The starting design is an 86-residue minibinder whose three helices sit against a mostly helical surface of its target, a prevent-host-death family protein from Actinomycetes.

Target sequence: MRMDEVSFPDLQLRGKATIERLRRSPAQSLRVRRRDAEDLVLTTAARAELEHAAASVTTRMFVAVMRRDTRARELVTEVLPEVFPWVTFLSREEVQEFVLELVSTLRAAESLDNPAPAVQVIDAWRHTAEALADPDLAALLAADTDEDHGVVSPPGAA

Starting binder: SRRRARRRLLEALRLMWRYLEEFRESESEEEAERNYRELWKQAEYAVEILRRAAESEEERERAERSAKKIYAIVRRAREEWWRRFR

Structure prediction before any mutation:
């Protein structure tokens, strides 16, 4: 998210100028920095509602496609590194698991109008994938099992 | 097997990061303590997985270096908790 920044005192002391800067910003949003508290975002209600509606439509379309089409799921898995470069540290099966969990969470987030769980899923998978970039962990877990199965078991066989 | 260990380890790590986030967002000392306890449990489980997966002396050394990094995450969270509520 690209936003101009202001300090909280700027908002308090130079409100008119801050609102003018808000209206001229490309995203019509300002990040309001606070020293001892979480940063805020200042935007217009109309902009917030528009972004919310657009995200909702996009999420619903994505979820609907992912539920109906196995080929779409495969395609998403192939292009996912363009969106989340860190998935390159994950196996194909792990990426598929991430996608399924993300889709499930996005459905729930829509019904509750709360995006936080989906962001939490992304962040948790990102940190986990980045941990695998650690040479010690990667070496310990990257070794093939000592199982002598050659190819994986046939479907339906134990 | 290493595949099963990998799956379980990654699940534990994902839970650790989720509990760490919940801990940082906690609004009360009681909520923070609950999330810290869960973070700690997942860290212990992750370290146990690493130690059980290691079969050679070299692998044990790698497992211990990785365990130190996992415990460092928990230690940092503990320090954050003390600063917030002490």
């Amino acid at each position: 998210m690209r936003m101009d920044e202001v300090s909280f005192p700027d908002l308090q002391l130079r409100g008119k100028a801050t609102i003018e800067r808000l209206r001229r910003s490309p995203a019509q949003s300002l990040r309001v920095r606070r020293r001892d508290a979480e940063d805020l975002v200042l935007t217009t209600a109309a902009r917030a509602e528009l972004e919310h509606a657009a995200a909702s439509v996009t999420t619903r379309m994505f979820v609907a496609v992912m539920r109906r089409d196995t080929r779409a799921r495969e395609l998403v898995t192939e292009v996912l590194p363009e969106v989340f470069p860190w998935v390159t540290f994950l196996s194909r099966e792990e990426v598929q698991e991430f996608v399924l969990e993300l889709v499930s969470t996005l459905r729930a987030a829509e019904s509750l109008d709360n995006p936080a769980p989906a962001v939490q899923v992304i962040d948790a998978w990102r940190h986990t994938a980045e941990a695998l970039a650690d040479p010690d962990l990667a070496a310990l877990l990257a070794a093939d099992t000592d199982e002598d199965h050659g190819v994986v078991s046939p479907p339906g066989a134990a | 097997s290493r595949r099963r260990a990998r799956r379980r380890l990654l699940e534990a790590l994902r839970l650790m990061w989720r509990y760490l986030e919940e801990f940082r967002e906690s609004e009360s000392e009681e909520e923070a303590e609950r999330n810290y306890r869960e973070l700690w449990k997942q860290a212990e489980y992750a370290v146990e997985i690493l130690r059980r997966a290691a079969e050679s002396e070299e692998e044990r050394e790698r497992a211990e270096r990785s365990a130190k990094k996992i415990y460092a995450i928990v230690r940092r969270a503990r320090e954050e908790w003390w600063r917030r509520f002490r």

Binder helix 1 supplies most of the interface: R6 forms a salt bridge with target E94, while L9, L10, L13, R14 and W17 lie along the stretch from target A124 to L141. Helix 2 adds L50, and helix 3 pairs R62, R65 and K69 with target aspartates. Every residue numbered above 86 is the target's.

The structures and effects on binding are a model's predictions, plausible but unmeasured. Each candidate is compared with the reference, the best design so far.

## Positions 54 and 66

What happens with A to S at position 54, in a loop, and S to Y at position 66, in helix 3? The candidate ranks higher and becomes the reference. Residue 54 still only grazes target L140, but the tyrosine lies against target D134 and L137, which serine hardly reached. Meanwhile, binder R14 loses its salt bridge to target E97. The added packing may help, though neither mutation is tested alone.

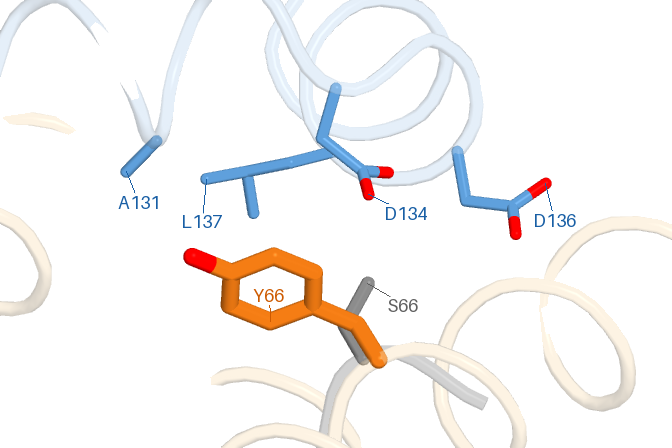
S to Y at position 66 near target D134 and L137, with the old side chain gray, the new orange and the target's residues blue. Dashes in these pictures mark polar contacts in a single prediction; a bond that most other predictions lack is treated as absent in the text.

## Positions 10 and 14

How does helix 1 take L to V at position 10 and R to V at position 14? Computed binding goes up, and both mutations join the reference. V10 keeps leucine's contacts with target T128 and L132 and adds E94 and W125. V14 gives up target A124, stays against W125 and T128, and makes a backbone hydrogen bond to T128. Binder L13 and R18 also gain packing, so the compact, nonpolar pair may seat the whole helix more snugly.

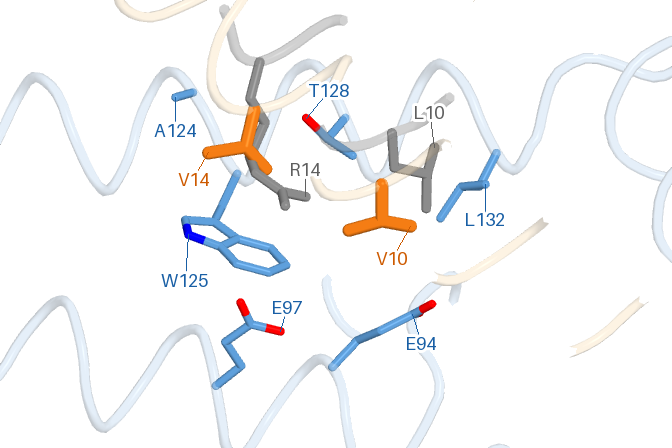
L to V at position 10 and R to V at position 14, beside target W125, T128 and L132.

## Positions 2 and 62

What about R to K at position 2 with R to N at position 62? Predicted binding is about the same, so the reference stands. Near the start of helix 1, arginine hydrogen-bonds to the target backbone at L140 and A143; lysine keeps only the first bond. In helix 3, neutral N62 loses the salt bridge to target D136, but binder K69 forms one there, perhaps compensating.

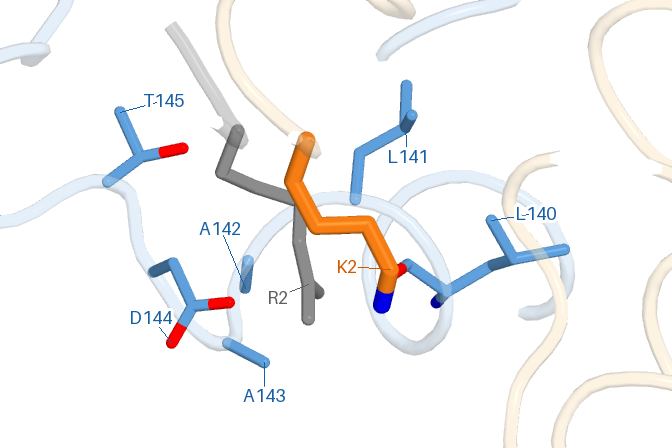
R to K at position 2, beside target L140 through T145.

## Positions 2 and 18

Suppose R to K at position 2 comes instead with R to L at position 18? The ranking holds level, and neither is kept. K2 again loses the bond to target A143. In helix 1, residue 18 trades a salt bridge with target E101 for packing against Q120 and V121, possibly an even exchange.

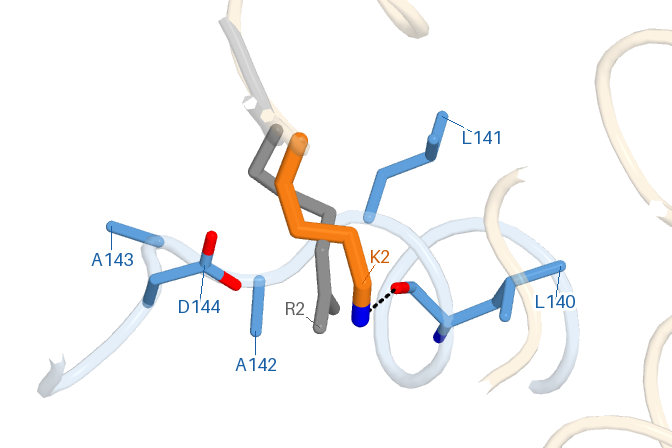
R to K at position 2, beside target L140 through D144.

## Positions 14 and 50

Where do V to A at position 14 and L to M at position 50 lead? Predicted binding is weaker, and the pair is dropped. Alanine loses valine's hold on target W125 and scarcely reaches T128, while binder L9, V10 and L13 also lose contacts. M50 keeps target L137 and adds L140. Looser packing along helix 1 seems the likelier cause, though the two mutations are not separated here.

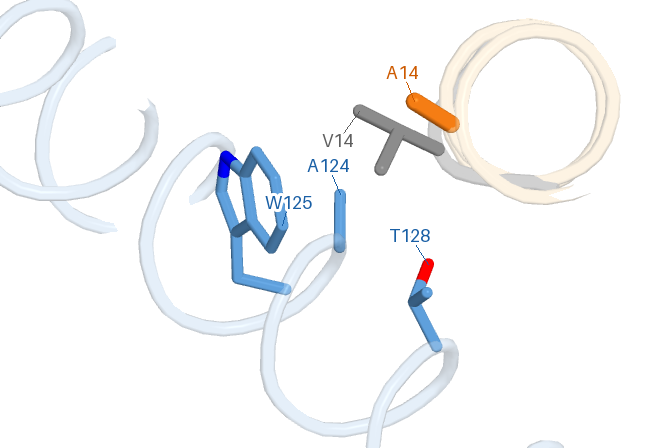
V to A at position 14, facing target A124, W125 and T128.

## Positions 54 and 66 again

What follows from S to A at position 54 and Y to A at position 66? Computed binding hardly moves, and the reference stays. Residue 54 still brushes target L140. A66 retains target L137 but loses the ring's contacts with A131 and D134. With the valines in place, then, the tyrosine appears dispensable.

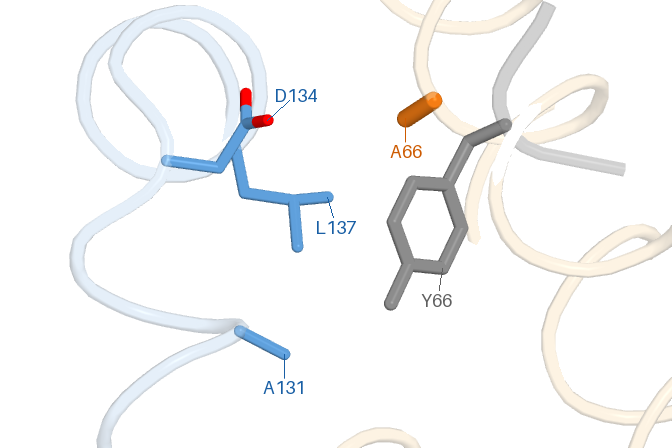
Y to A at position 66, near target A131, D134 and L137.

## Positions 9 and 18

How do L to F at position 9 and R to L at position 18 fare? They rank alongside the reference and are not adopted. The larger F9 adds target L132 to leucine's L137 and L141, and L18 again swaps its salt bridge for packing. Binder R6 and V14 each lose a contact, which may offset any gain.

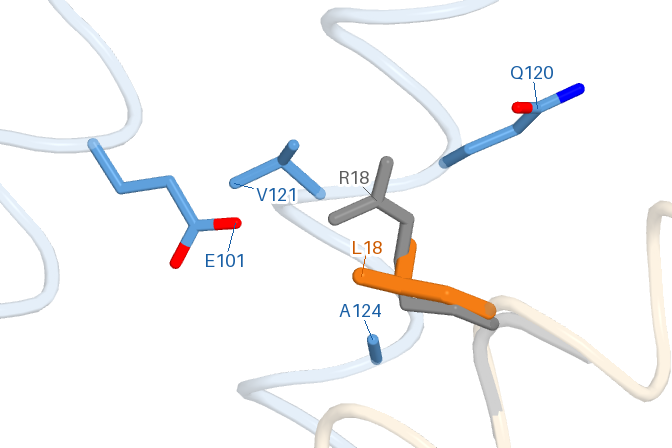
R to L at position 18, among target E101, Q120, V121 and A124.

## Positions 25 and 50

What would you expect from E to Y at position 25 with L to M at position 50? Predicted binding is essentially unchanged, as is the reference. In helix 1, E25 only skims target Q120, and tyrosine finds no lasting partner. M50 again adds target L140. Its tolerance here points to alanine at position 14 as the earlier liability.

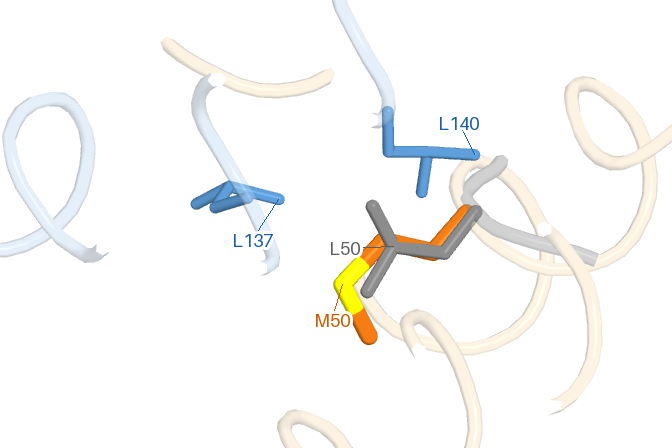
L to M at position 50, beside target L137 and L140.

## Positions 7 and 66

And R to N at position 7 with Y to K at position 66? This candidate ranks far lower and is discarded. R7, in helix 1, had no steady partner, whereas Y66 lay against target A131, D134 and L137. The variant cannot be placed reliably on the target, so there are no new contacts to explain the drop. A charge beside nonpolar L137 may be costly where alanine was not, but N7 could also be responsible.

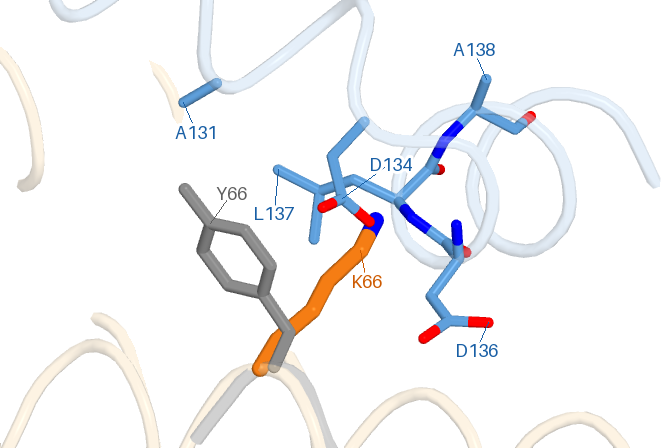
Y to K at position 66, overlaid on the reference's pose near target A131, D134 and L137.

## Positions 53 and 65

What comes of A to V at position 53 and R to Q at position 65? Computed binding stays level, and neither is retained. In helix 2, residue 53 remains at the fringe of target L140. In helix 3, glutamine gives up the salt bridge to target D136, suggesting that this bridge is not essential.

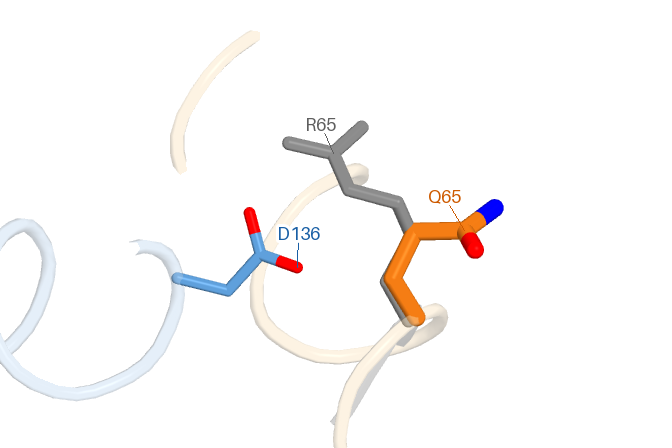
R to Q at position 65, opposite target D136.

## Positions 2 and 62 again

How does R to K at position 2 combine with R to H at position 62? The ranking is much the same, leaving the reference in place. K2 holds only target L140. Histidine preserves arginine's packing against target D136 and A139, with a hydrogen bond replacing the salt bridge, and binder K69 again pairs with D136.

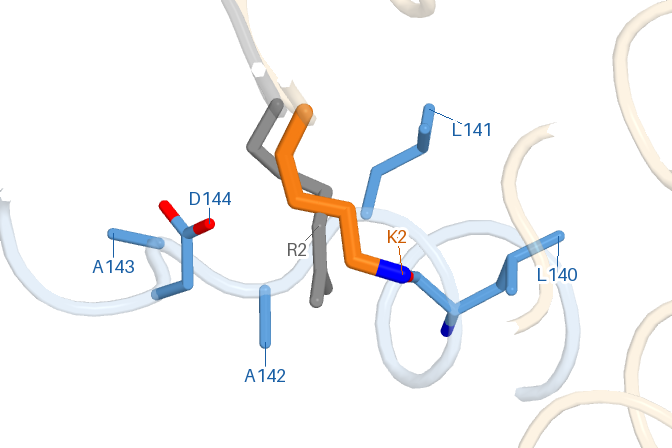
R to K at position 2, near target L140, A143 and D144.

## Positions 54 and 62

What if we take S to P at position 54 and R to K at position 62? Predicted binding shows no real change, so both are set aside. Proline settles against target L140, which serine only grazed. K62 still rests on target D136 and A139 but, despite its positive charge, loses the salt bridge.

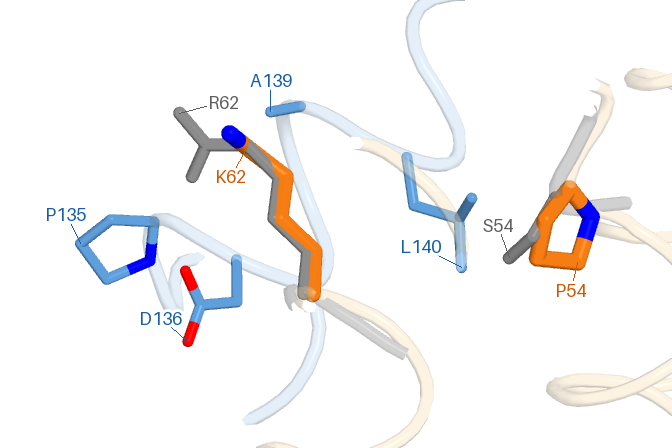
S to P at position 54 and R to K at position 62, by target D136, A139 and L140.

## Positions 2 and 50

Where do R to M at position 2 and L to I at position 50 land? They rank about even with the reference, which stays. Methionine's side chain cannot donate arginine's hydrogen bonds to the target backbone, while I50 keeps target L137. Those bonds apparently contribute little.

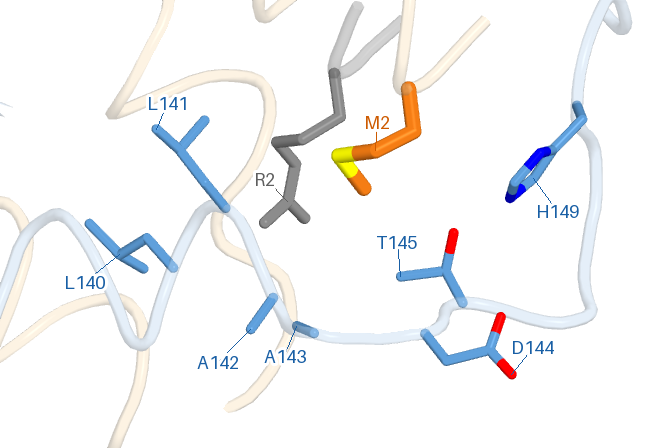
R to M at position 2, near target L140, L141, T145 and H149.

## Positions 6 and 9

What do R to L at position 6 and L to I at position 9 do? They are predicted to destabilize the complex and are not kept. L6 lies against target L140 and L141, losing the salt bridge to E94 and the hydrogen bond to the F89 backbone. I9 keeps target L137 but loses L141. The binder shifts, and its R7 takes over F89 and E94. This suggests that R6 helps position the helix, although I9 may share the blame.

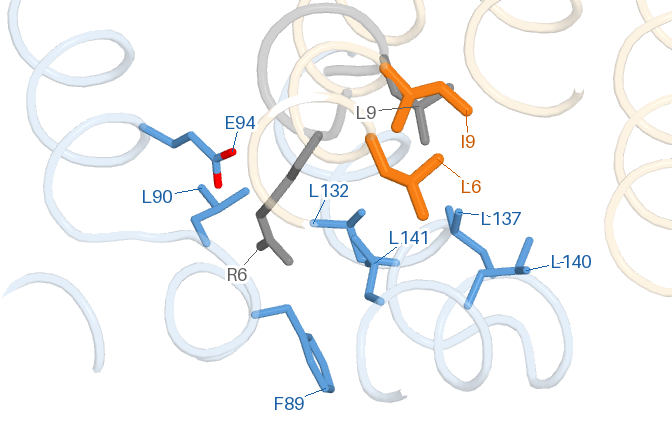
R to L at position 6 and L to I at position 9, among target F89, E94, L137 and L141.

## Positions 3 and 54

How about R to A at position 3 with S to A at position 54? Computed binding is steady, and the reference remains. Neither side chain at position 3, in helix 1, holds a lasting target contact, and residue 54 only skims target L140 either way.

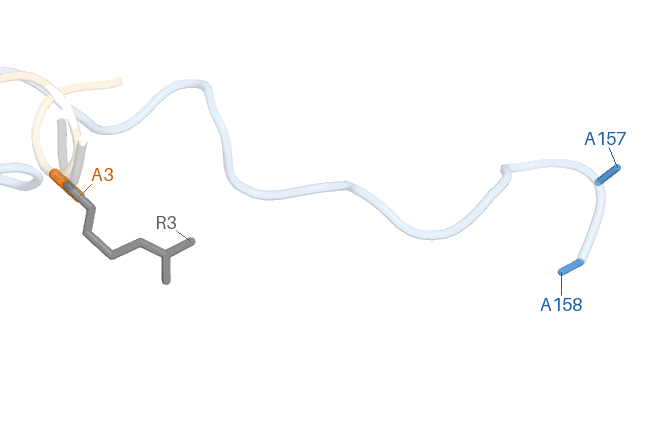
R to A at position 3, with target A157 and A158.

## Positions 9 and 59

What results from L to A at position 9 and E to Q at position 59? The candidate ranks about the same and is not adopted. A9 loses target L137 but keeps L141. In helix 3, Q59 rests against target L140, which glutamate scarcely reached, and may make up the difference.

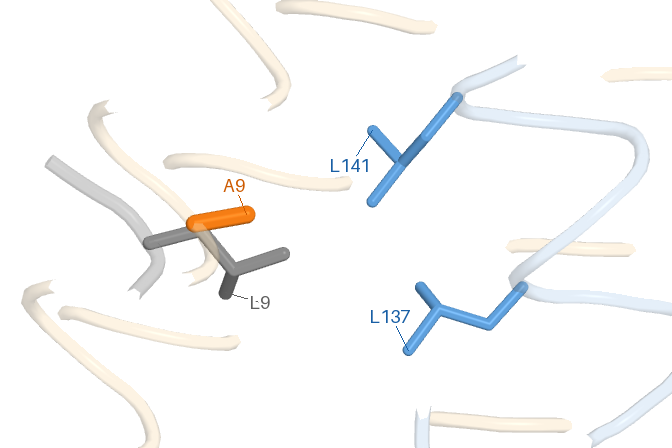
L to A at position 9, beside target L137 and L141.

## What this target wants

The best design is the second candidate, which carries V10, V14, S54 and Y66. It ranks far higher than the start, and its interface is confidently predicted.

Final binder: SRRRARRRLVEALVLMWRYLEEFRESESEEEAERNYRELWKQAEYAVEILRRASESEEERERAERYAKKIYAIVRRAREEWWRRFR

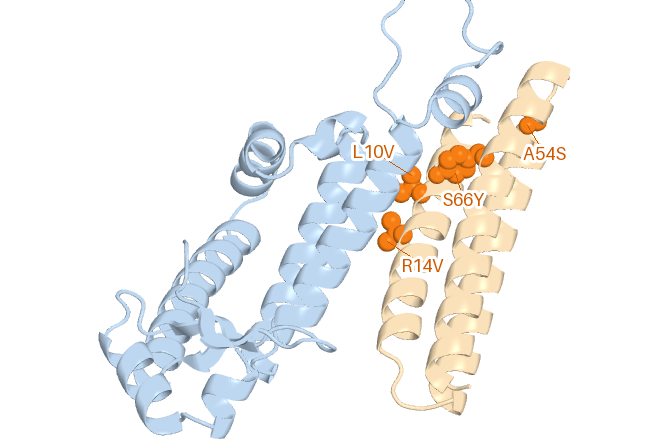
The final complex, target pale blue and binder pale orange, with side chains that differ from the start as orange spheres.

The predictions favor a closely seated helix 1, with compact nonpolar side chains at binder positions 10 and 14 against target W125 and T128, and arginine at position 6 reaching target E94 and the F89 backbone. Binder L13 and W17 extend this face but are never varied. Positions 9 and 50 accept several nonpolar shapes near target L137 and L141.

Helix 3 offers positive charges to target D134 and D136, though the salt bridge from either R62 or R65 can be spared, as can the hydrogen bonds from R2. The changes to avoid, each inferred from paired mutations, are shrinking position 14 to alanine, replacing R6 with a nonpolar residue and, above all, combining lysine at position 66 with asparagine at position 7.